# Mutational analysis of a nanobody against a DUF2267 protein

The nanobody covers a mostly helical surface near the C-terminus of a DUF2267 domain-containing protein from Micromonospora. There, a hydrophobic patch lies between charged helical residues and the terminal loop. All structures and outcomes here are computed, and none rests on a measurement.

Target sequence: MEYEQMIATVRQRADLGENEAVRSVQAVLSVLGERLAGQEADNLAAQLPERLNTSVTRNPQGRRWDIGDFLKHVGDREQVANADQVRLHAQAVLRTVAEALNDDERHDLLAQLPGGIIDLFGVPTPRG

Starting nanobody: QVQLQESGGGLVQAGGSLRLSCAASGNISSPFFTGWYRQAPGKEREFVAGIHGERTAYADSVKGRFTISRDNAKNTVYLQMNSLKPEDTAVYYCAAFFWEEFAVYWGQGTQVTVSS

Predicted starting complex, target first:
């Protein structure tokens, strides 16, 4: 998936302008990169367009953030205070990133993340 | 619309074994990733093991002790848990990811308690 397609998809999913979508994508990739172990952050970055792969921030040991911490850091980095909006942005970005990955890479990504964060990749139980 | 049902939990002595099952029912129209997660009191729900096609993954804390497998005819994923330790005590949940639909379904959870 190319840079322009990824941004356009996030714009549609999150109902954002272009500048806001770029900020959201960069913020989510940065926070996600720090949540992942170093090797997995590198693997994620290698699957992204060059204009976005540098947004994946590294932390050698990985941050042990739960979903609340994860979203707080996204909000801080994208400069959005409304928690519901931050969640929508994170969902839009994470789904779009997952579409850019092959099946093995998606599997490896899910195997690193706690249950609260993996909910952001899809709709929680429809009746729950 | 997919429902997941876990079973096989219970109380077991340290060193013992349990086999968990996650049965999927409803409109299953595509291949999906299935993962086992667990949540101890006061902790976040953490990854234990996952399966997609022939590919499997395990958390470091369970490698060599737990084995995930799938029976496609029954739409059921199993978690064989051997050499259980008190720190394995948790509610175990299964989750299914349907990438074509971008849908995640969770089961209700099954309690596993390992006594010393």
């Amino acid at each position: 998936m190319e840079y322009e397609q990824m941004i356009a998809t996030v714009r549609q999913r999150a109902d954002l302008g272009e500048n806001e979508a770029v900020r959201s994508v960069q913020a989510v990739l940065s926070v996600l990169g720090e949540r992942l172990a170093g090797q997995e952050a590198d693997n994620l970055a290698a699957q992204l367009p060059e204009r976005l792969n540098t947004s994946v921030t590294r932390n050698p040991q990985g941050r042990r953030w739960d979903i609340g911490d994860f979203l707080k850091h996204v909000g801080d980095r994208e400069q959005v205070a409304n928690a519901d909006q931050v969640r929508l942005h994170a969902q839009a970005v994470l789904r779009t990133v997952a579409e850019a990955l092959n099946d093995d890479e998606r599997h490896d990504l899910l195997a690193q993340l706690p249950g609260g964060i993996i909910d952001l990749f899809g709709v929680p139980t429809p009746r729950g | 619309q997919v429902q997941l049902q876990e079973s096989g939990g219970g109380l077991v002595q340290a060193g013992g074994s349990l086999r968990l099952s996650c049965a999927a029912s409803g409109n299953i129209s595509s291949p999906f990733f299935t993962g086992w997660y667990r949540q101890a009191p006061g902790k976040e729900r953490e990854f234990v093991a996952g399966i997609h096609g022939e590919r499997t993954a395990y958390a470091d804390s369970v490698k060599g002790r737990f084995t995930i497998s799938r029976d496609n005819a029954k739409n059921t994923v199993y978690l064989q848990m051997n050499s259980l330790k008190p720190e394995d005590t948790a509610v175990y949940y299964c989750a299914a990811f349907f990438w074509e639909e971008f849908a995640v379904y969770w089961g209700q959870g099954t309690q596993v308690t390992v006594s010393s």

Numbering is sequential along each chain and follows no antibody scheme. At the start, binder F33, F97 and W99 gather around target L110, while the framework covers target A111, G115 and I118. Each step mutates the reference, meaning the best design so far, and is compared with it.

## Step 1: T56S

Following T56S, the nanobody is predicted to bind about as strongly as before. In CDR2, T56 only grazes target H107, and serine makes no lasting contact, so the missing methyl group seems to matter little. The starting design remains the reference.

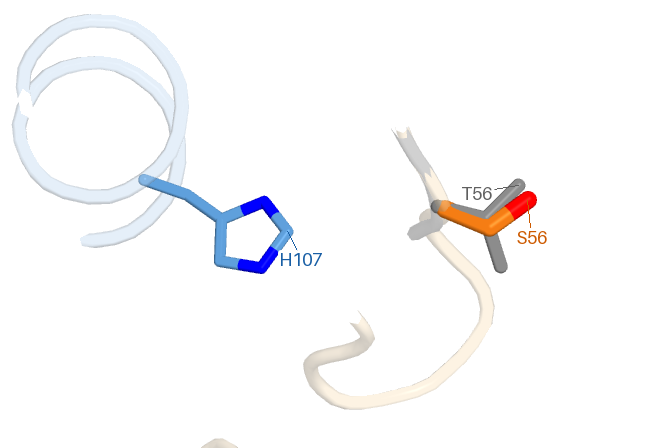
T56S near target H107, with the old side chain gray, the new one orange and target residues blue. Dashes in these pictures mark polar contacts in a single prediction; the description keeps to bonds found in a majority of the models.

## Step 2: G50T + W99T

Put simply, G50T + W99T is expected to make the nanobody stick less tightly. In the reference, G50 in CDR2 brushes target H107, and W99 in CDR3 rests against target A98, R106 and L110. The variant cannot be placed reliably, and the two effects cannot be separated. Neither mutation is kept.

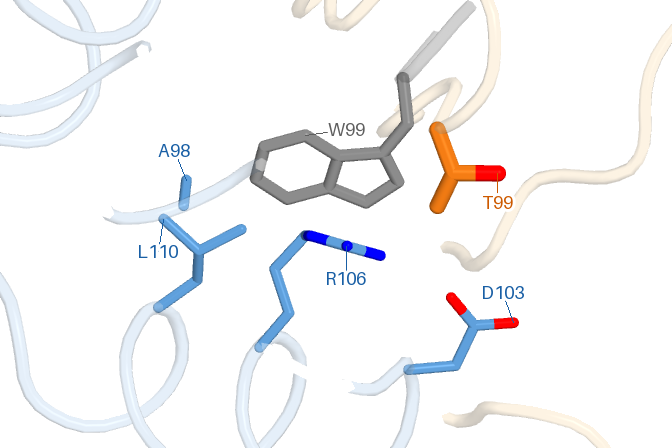
W99T with target A98, D103, R106 and L110.

## Step 3: F33W

As a result of F33W, predicted affinity is gained. Both rings at this CDR1 position lie against target H107 and L110, but the larger indole plausibly covers them more fully. Framework Y37 also gains a hydrogen bond to the backbone of target L110. This variant becomes the reference.

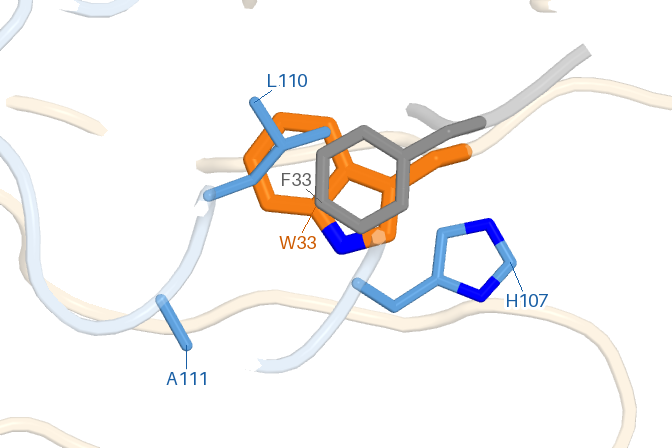
F33W with target H107, L110 and A111.

## Step 4: T56G + V104A

Relative to the reference, T56G + V104A is predicted to bind far worse and is discarded. Binder T56 has no stable contact, while V104 in CDR3 forms a backbone hydrogen bond to target T125. Alanine could retain such a bond, so the old contacts do not explain the loss, and the new ones are uncertain.

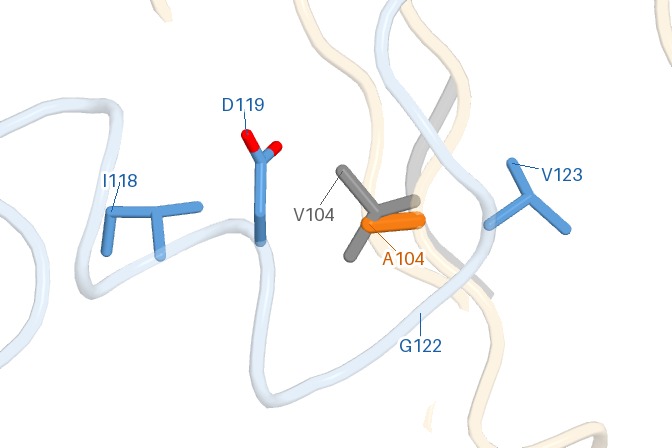
V104A with target I118, D119, G122 and V123.

## Step 5: W33G + F97Y

For W33G + F97Y, the computed verdict is strongly detrimental. Glycine removes the ring covering target H107 and L110. In CDR3, tyrosine adds a hydroxyl where F97 meets target L110, F121 and G122, a largely nonpolar setting. Either change could be costly, but no dependable binding arrangement emerges, and the reference stands.

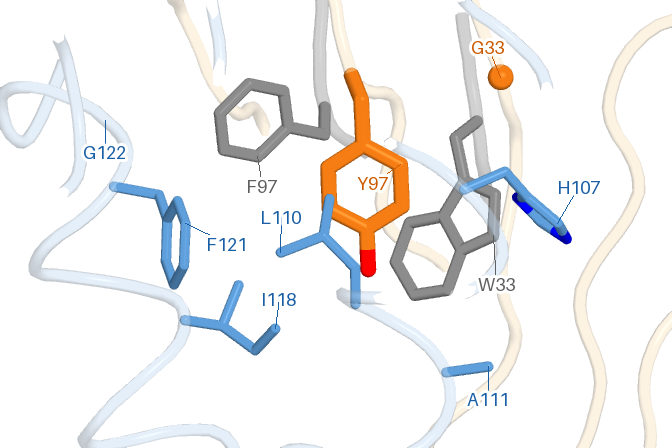
W33G and F97Y with target H107, L110, A111, I118, F121 and G122.

## Step 6: A57S

Following A57S, modelled binding is much weaker, and the variant is dropped. In CDR2, A57 scarcely reaches target A111, whereas serine contacts target H107 and hydrogen-bonds to it. The nanobody shifts, bringing its F32 against target D103 and R106 and its W33 against target I118.

The likely cost lies in the framework: Y37 leaves target I118, E44 leaves target P114, and R45 loses its backbone hydrogen bond with target G115.

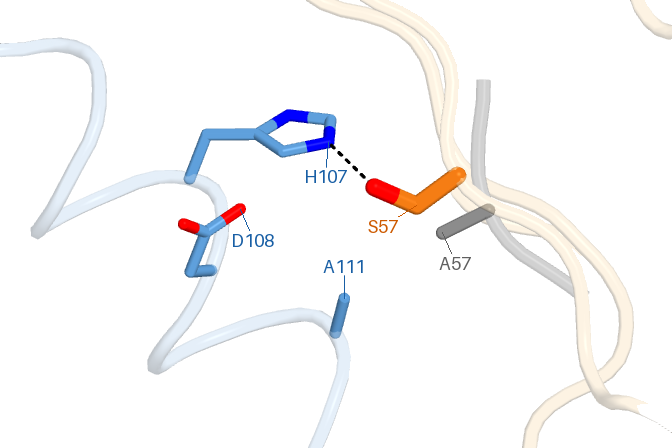
A57S with target H107, D108 and A111.

## Step 7: W33Y + R55T

W33Y + R55T is predicted to make the nanobody stick far less tightly. Tyrosine offers target H107 and L110 a smaller ring, and threonine cannot reproduce the salt bridges from R55 in CDR2 to target D104 and D108. Both may contribute, although the variant's placement is unresolved. The reference is unchanged.

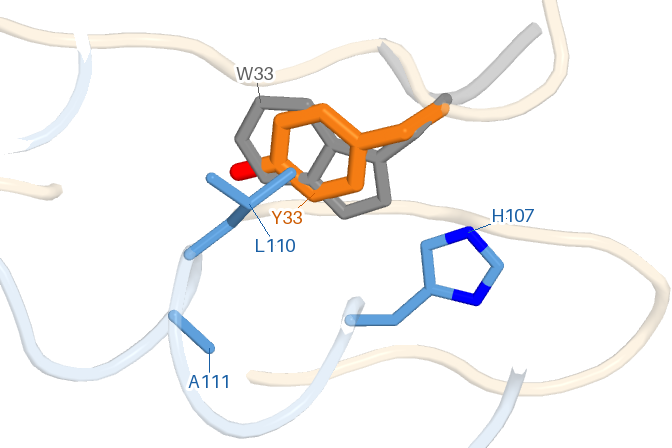
W33Y, laid onto the earlier design's pose, with target H107, L110 and A111.

## Step 8: A57S + E101G

As a result of A57S + E101G, computed affinity rises, and both mutations enter the reference. This time S57 only skims target D108 and A111, and binder Y37 loses its hydrogen bond to target L110. Neither residue at CDR3 position 101 holds a steady contact.

Comparison with step 6 credits E101G, at least alongside S57. The contacts do not show why, though greater loop flexibility or the removal of a negative charge might help.

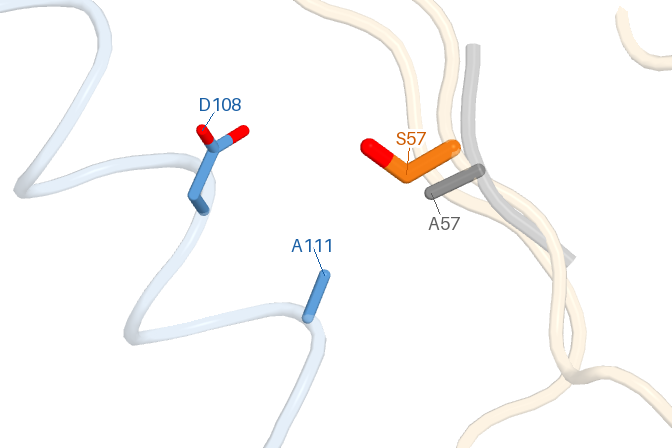
A57S with target D108 and A111.

## Step 9: F97I

Relative to the reference, F97I is expected to bind about the same. Isoleucine keeps the contact with target L110 and trades target F121 and G122 for I118. Target H107 loses contact with binder H52 and W99 but gains interactions with binder W33, R55 and S57. These exchanges appear to balance, and F97 stays.

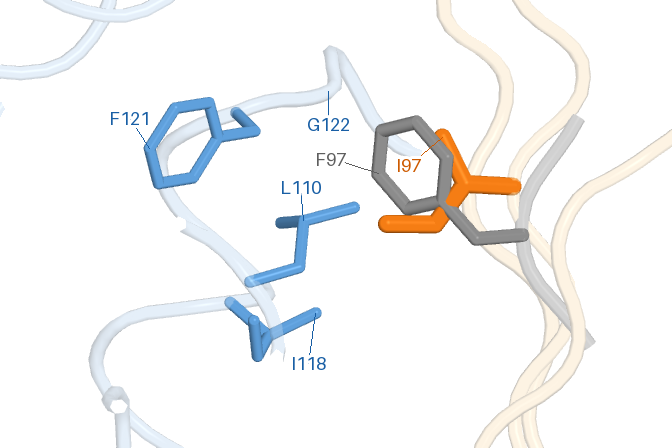
F97I with target L110, I118, F121 and G122.

## Step 10: R55V

For R55V, the predicted verdict is severely detrimental. Arginine reaches the acidic target residues D104 and D108, which a short, neutral valine cannot pair with. The variant yields no trustworthy complex, but this single mutation suggests that the salt bridges matter. R55 is retained.

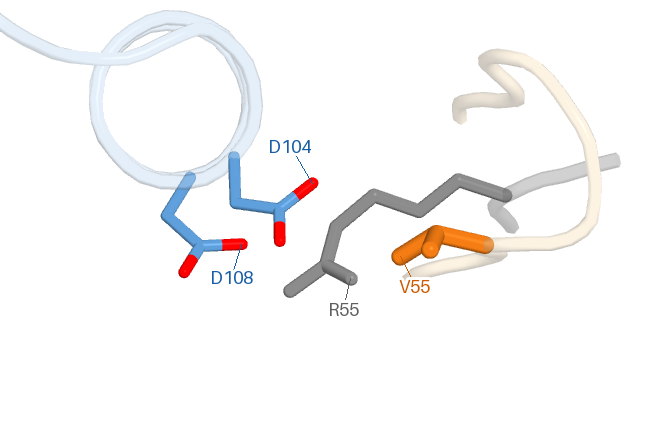
R55V with target D104 and D108.

## Step 11: W33N

Following W33N, the nanobody is predicted to bind far more weakly. Asparagine still touches target L110 but no longer H107. Binder W99 also loses target H107, and binder Y37 leaves target G115. A new hydrogen bond from binder S57 to target H107 apparently cannot make up for the broad aromatic surface, so W33 stays.

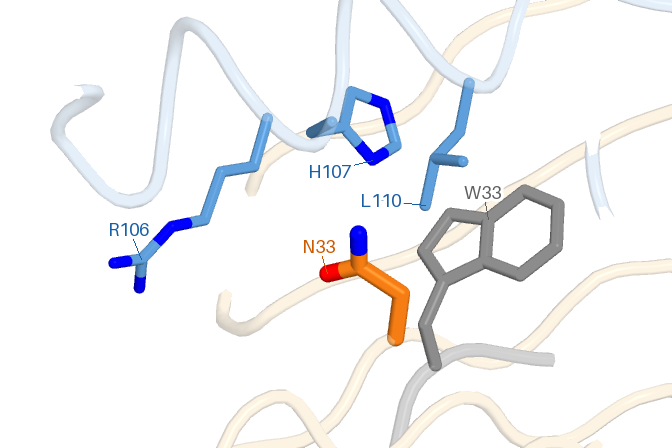
W33N with target R106, H107 and L110.

## Step 12: F97E + F102L

Put simply, F97E + F102L greatly loosens modelled binding and is set aside. Glutamate brings a charge to the nonpolar site at target L110, F121 and G122, where shedding water would be expensive. Leucine replaces the CDR3 ring lying against target R95 and E99. Without a reliable structure, either explanation is tentative.

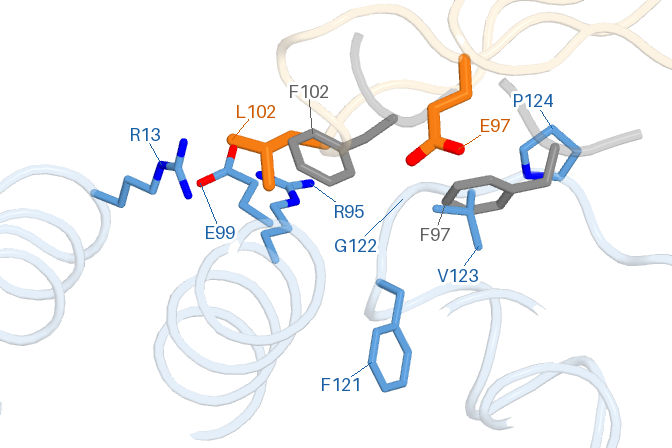
F97E and F102L with target R13, R95, E99, F121, G122, V123 and P124.

## Step 13: W99Q + V104L

As a result of W99Q + V104L, predicted affinity increases, and the pair is carried forward. Glutamine has no persistent contact, giving up those of W99 with target A98, R106, H107, L110 and F121. Where V104 met target G122, leucine lies against target D119 and makes a backbone hydrogen bond to target T125.

Binder F32, H52 and R55 also gain contacts with target R106, D103 and H107, respectively. This redistribution may outweigh the lost tryptophan, but neither mutation can be credited alone.

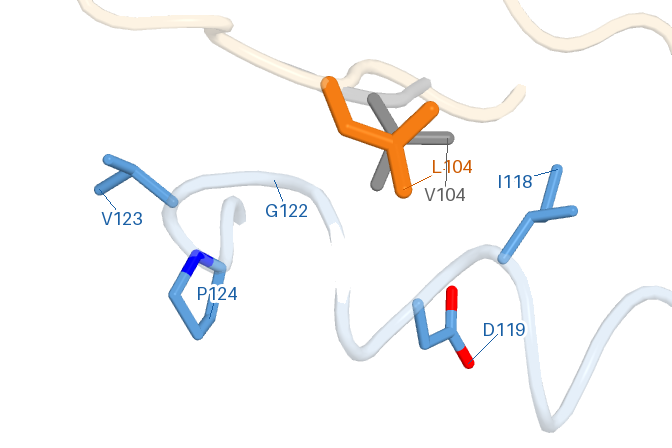
V104L with target I118, D119, G122, V123 and P124.

## Step 14: I51L + F97H

Relative to the reference, I51L + F97H is computed to bind far worse and is not kept. I51 in CDR2 makes only marginal contact with target H107, whereas F97 sits among target L110, I118 and F121. Polar histidine may suit that patch poorly, but the variant's geometry is uncertain and I51L could contribute.

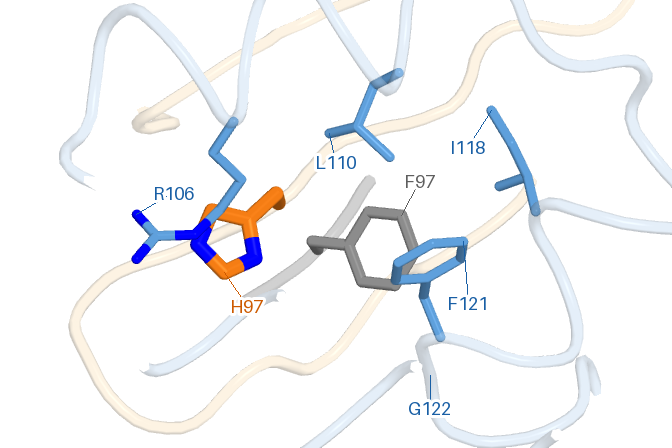
F97H with target R106, L110, I118, F121 and G122.

## Step 15: F32Q + I51T

For F32Q + I51T, the modelled verdict is highly detrimental. Glutamine removes the CDR1 ring that leans on target R106. I51 hardly touches target H107, so threonine might instead disturb the nanobody's own packing. No convincing complex is available to distinguish these possibilities, and the reference holds.

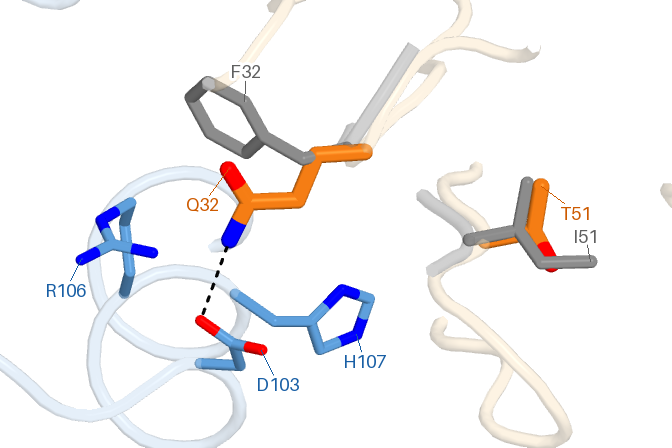
F32Q and I51T with target D103, R106 and H107.

## Step 16: F97I

Following F97I on the current reference, predicted binding is much weaker. Isoleucine retains target L110 but loses I118 and F121. Binder R45 loses its salt bridge with target D119, although binder L104 gains target G122.

The same mutation is neutral in step 9, before W99Q + V104L. One interpretation is that the ring at 97 matters more once W99 no longer shares the patch. F97 is kept.

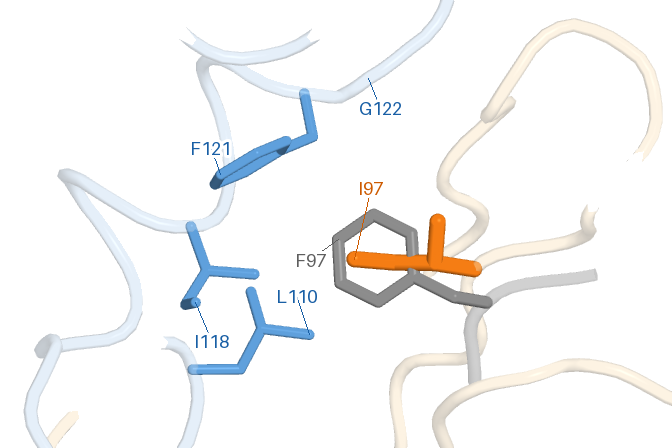
F97I with target L110, I118, F121 and G122.

## Step 17: G101S + F102D

G101S + F102D is expected to make the nanobody stick much less tightly and is rejected. G101 lightly touches target R95 and V123, while serine makes no regular contact. D102 keeps the backbone hydrogen bond with target V123 but loses the ring's packing against target A98, E99 and R106, and its charge probably repels E99. Binder F97 also loses target I118, although binder Y37 regains its hydrogen bond to target L110.

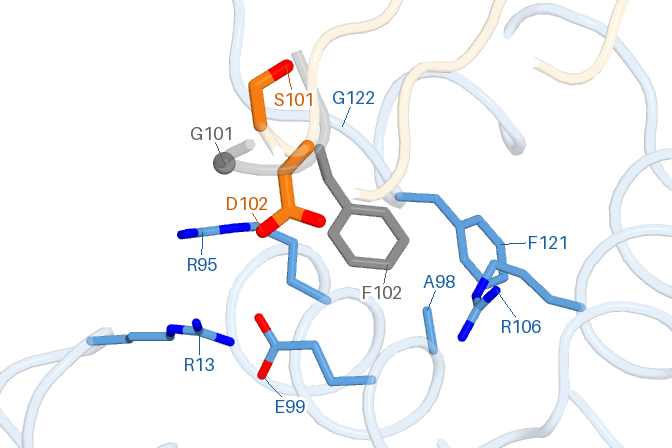
G101S and F102D with target R13, R95, A98, E99, R106, F121 and G122.

## Final design and target preferences

The best design carries F33W + A57S + W99Q + E101G + V104L and is predicted to bind far better than the start, with a confidently modelled interface.

Final sequence: QVQLQESGGGLVQAGGSLRLSCAASGNISSPFWTGWYRQAPGKEREFVAGIHGERTSYADSVKGRFTISRDNAKNTVYLQMNSLKPEDTAVYYCAAFFQEGFALYWGQGTQVTVSS

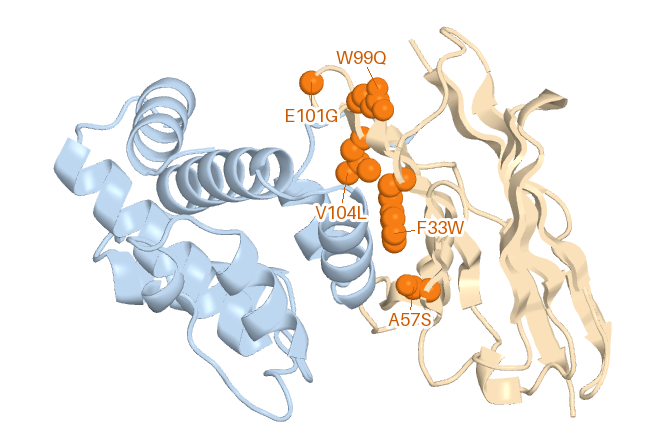
The final complex, with the target pale blue, the binder pale orange and side chains that differ from the start as orange spheres.

The predictions favor aromatic coverage of the helical surface: tryptophan at binder position 33 over target H107, L110 and A111, and phenylalanine at 97 against target L110, I118 and F121. Beside these, they favor arginine at 55, paired with target D104 and D108. Binder F32, F102 and L104 extend the contact, though their support comes only from double mutations. Backbone hydrogen bonds tie CDR3 to target V123 and T125, while framework Y37, R45 and W106 cover the region around target G115, I118 and D119.

The predictions disfavor small residues at binder position 33, loss of the long positive side chain at 55, and shifts that detach the framework. Less directly, they argue against polar groups at 97 and an acid at 102. Serine at 57 and isoleucine at 97 fare differently depending on the other mutations present, so each needs reassessing in any new background.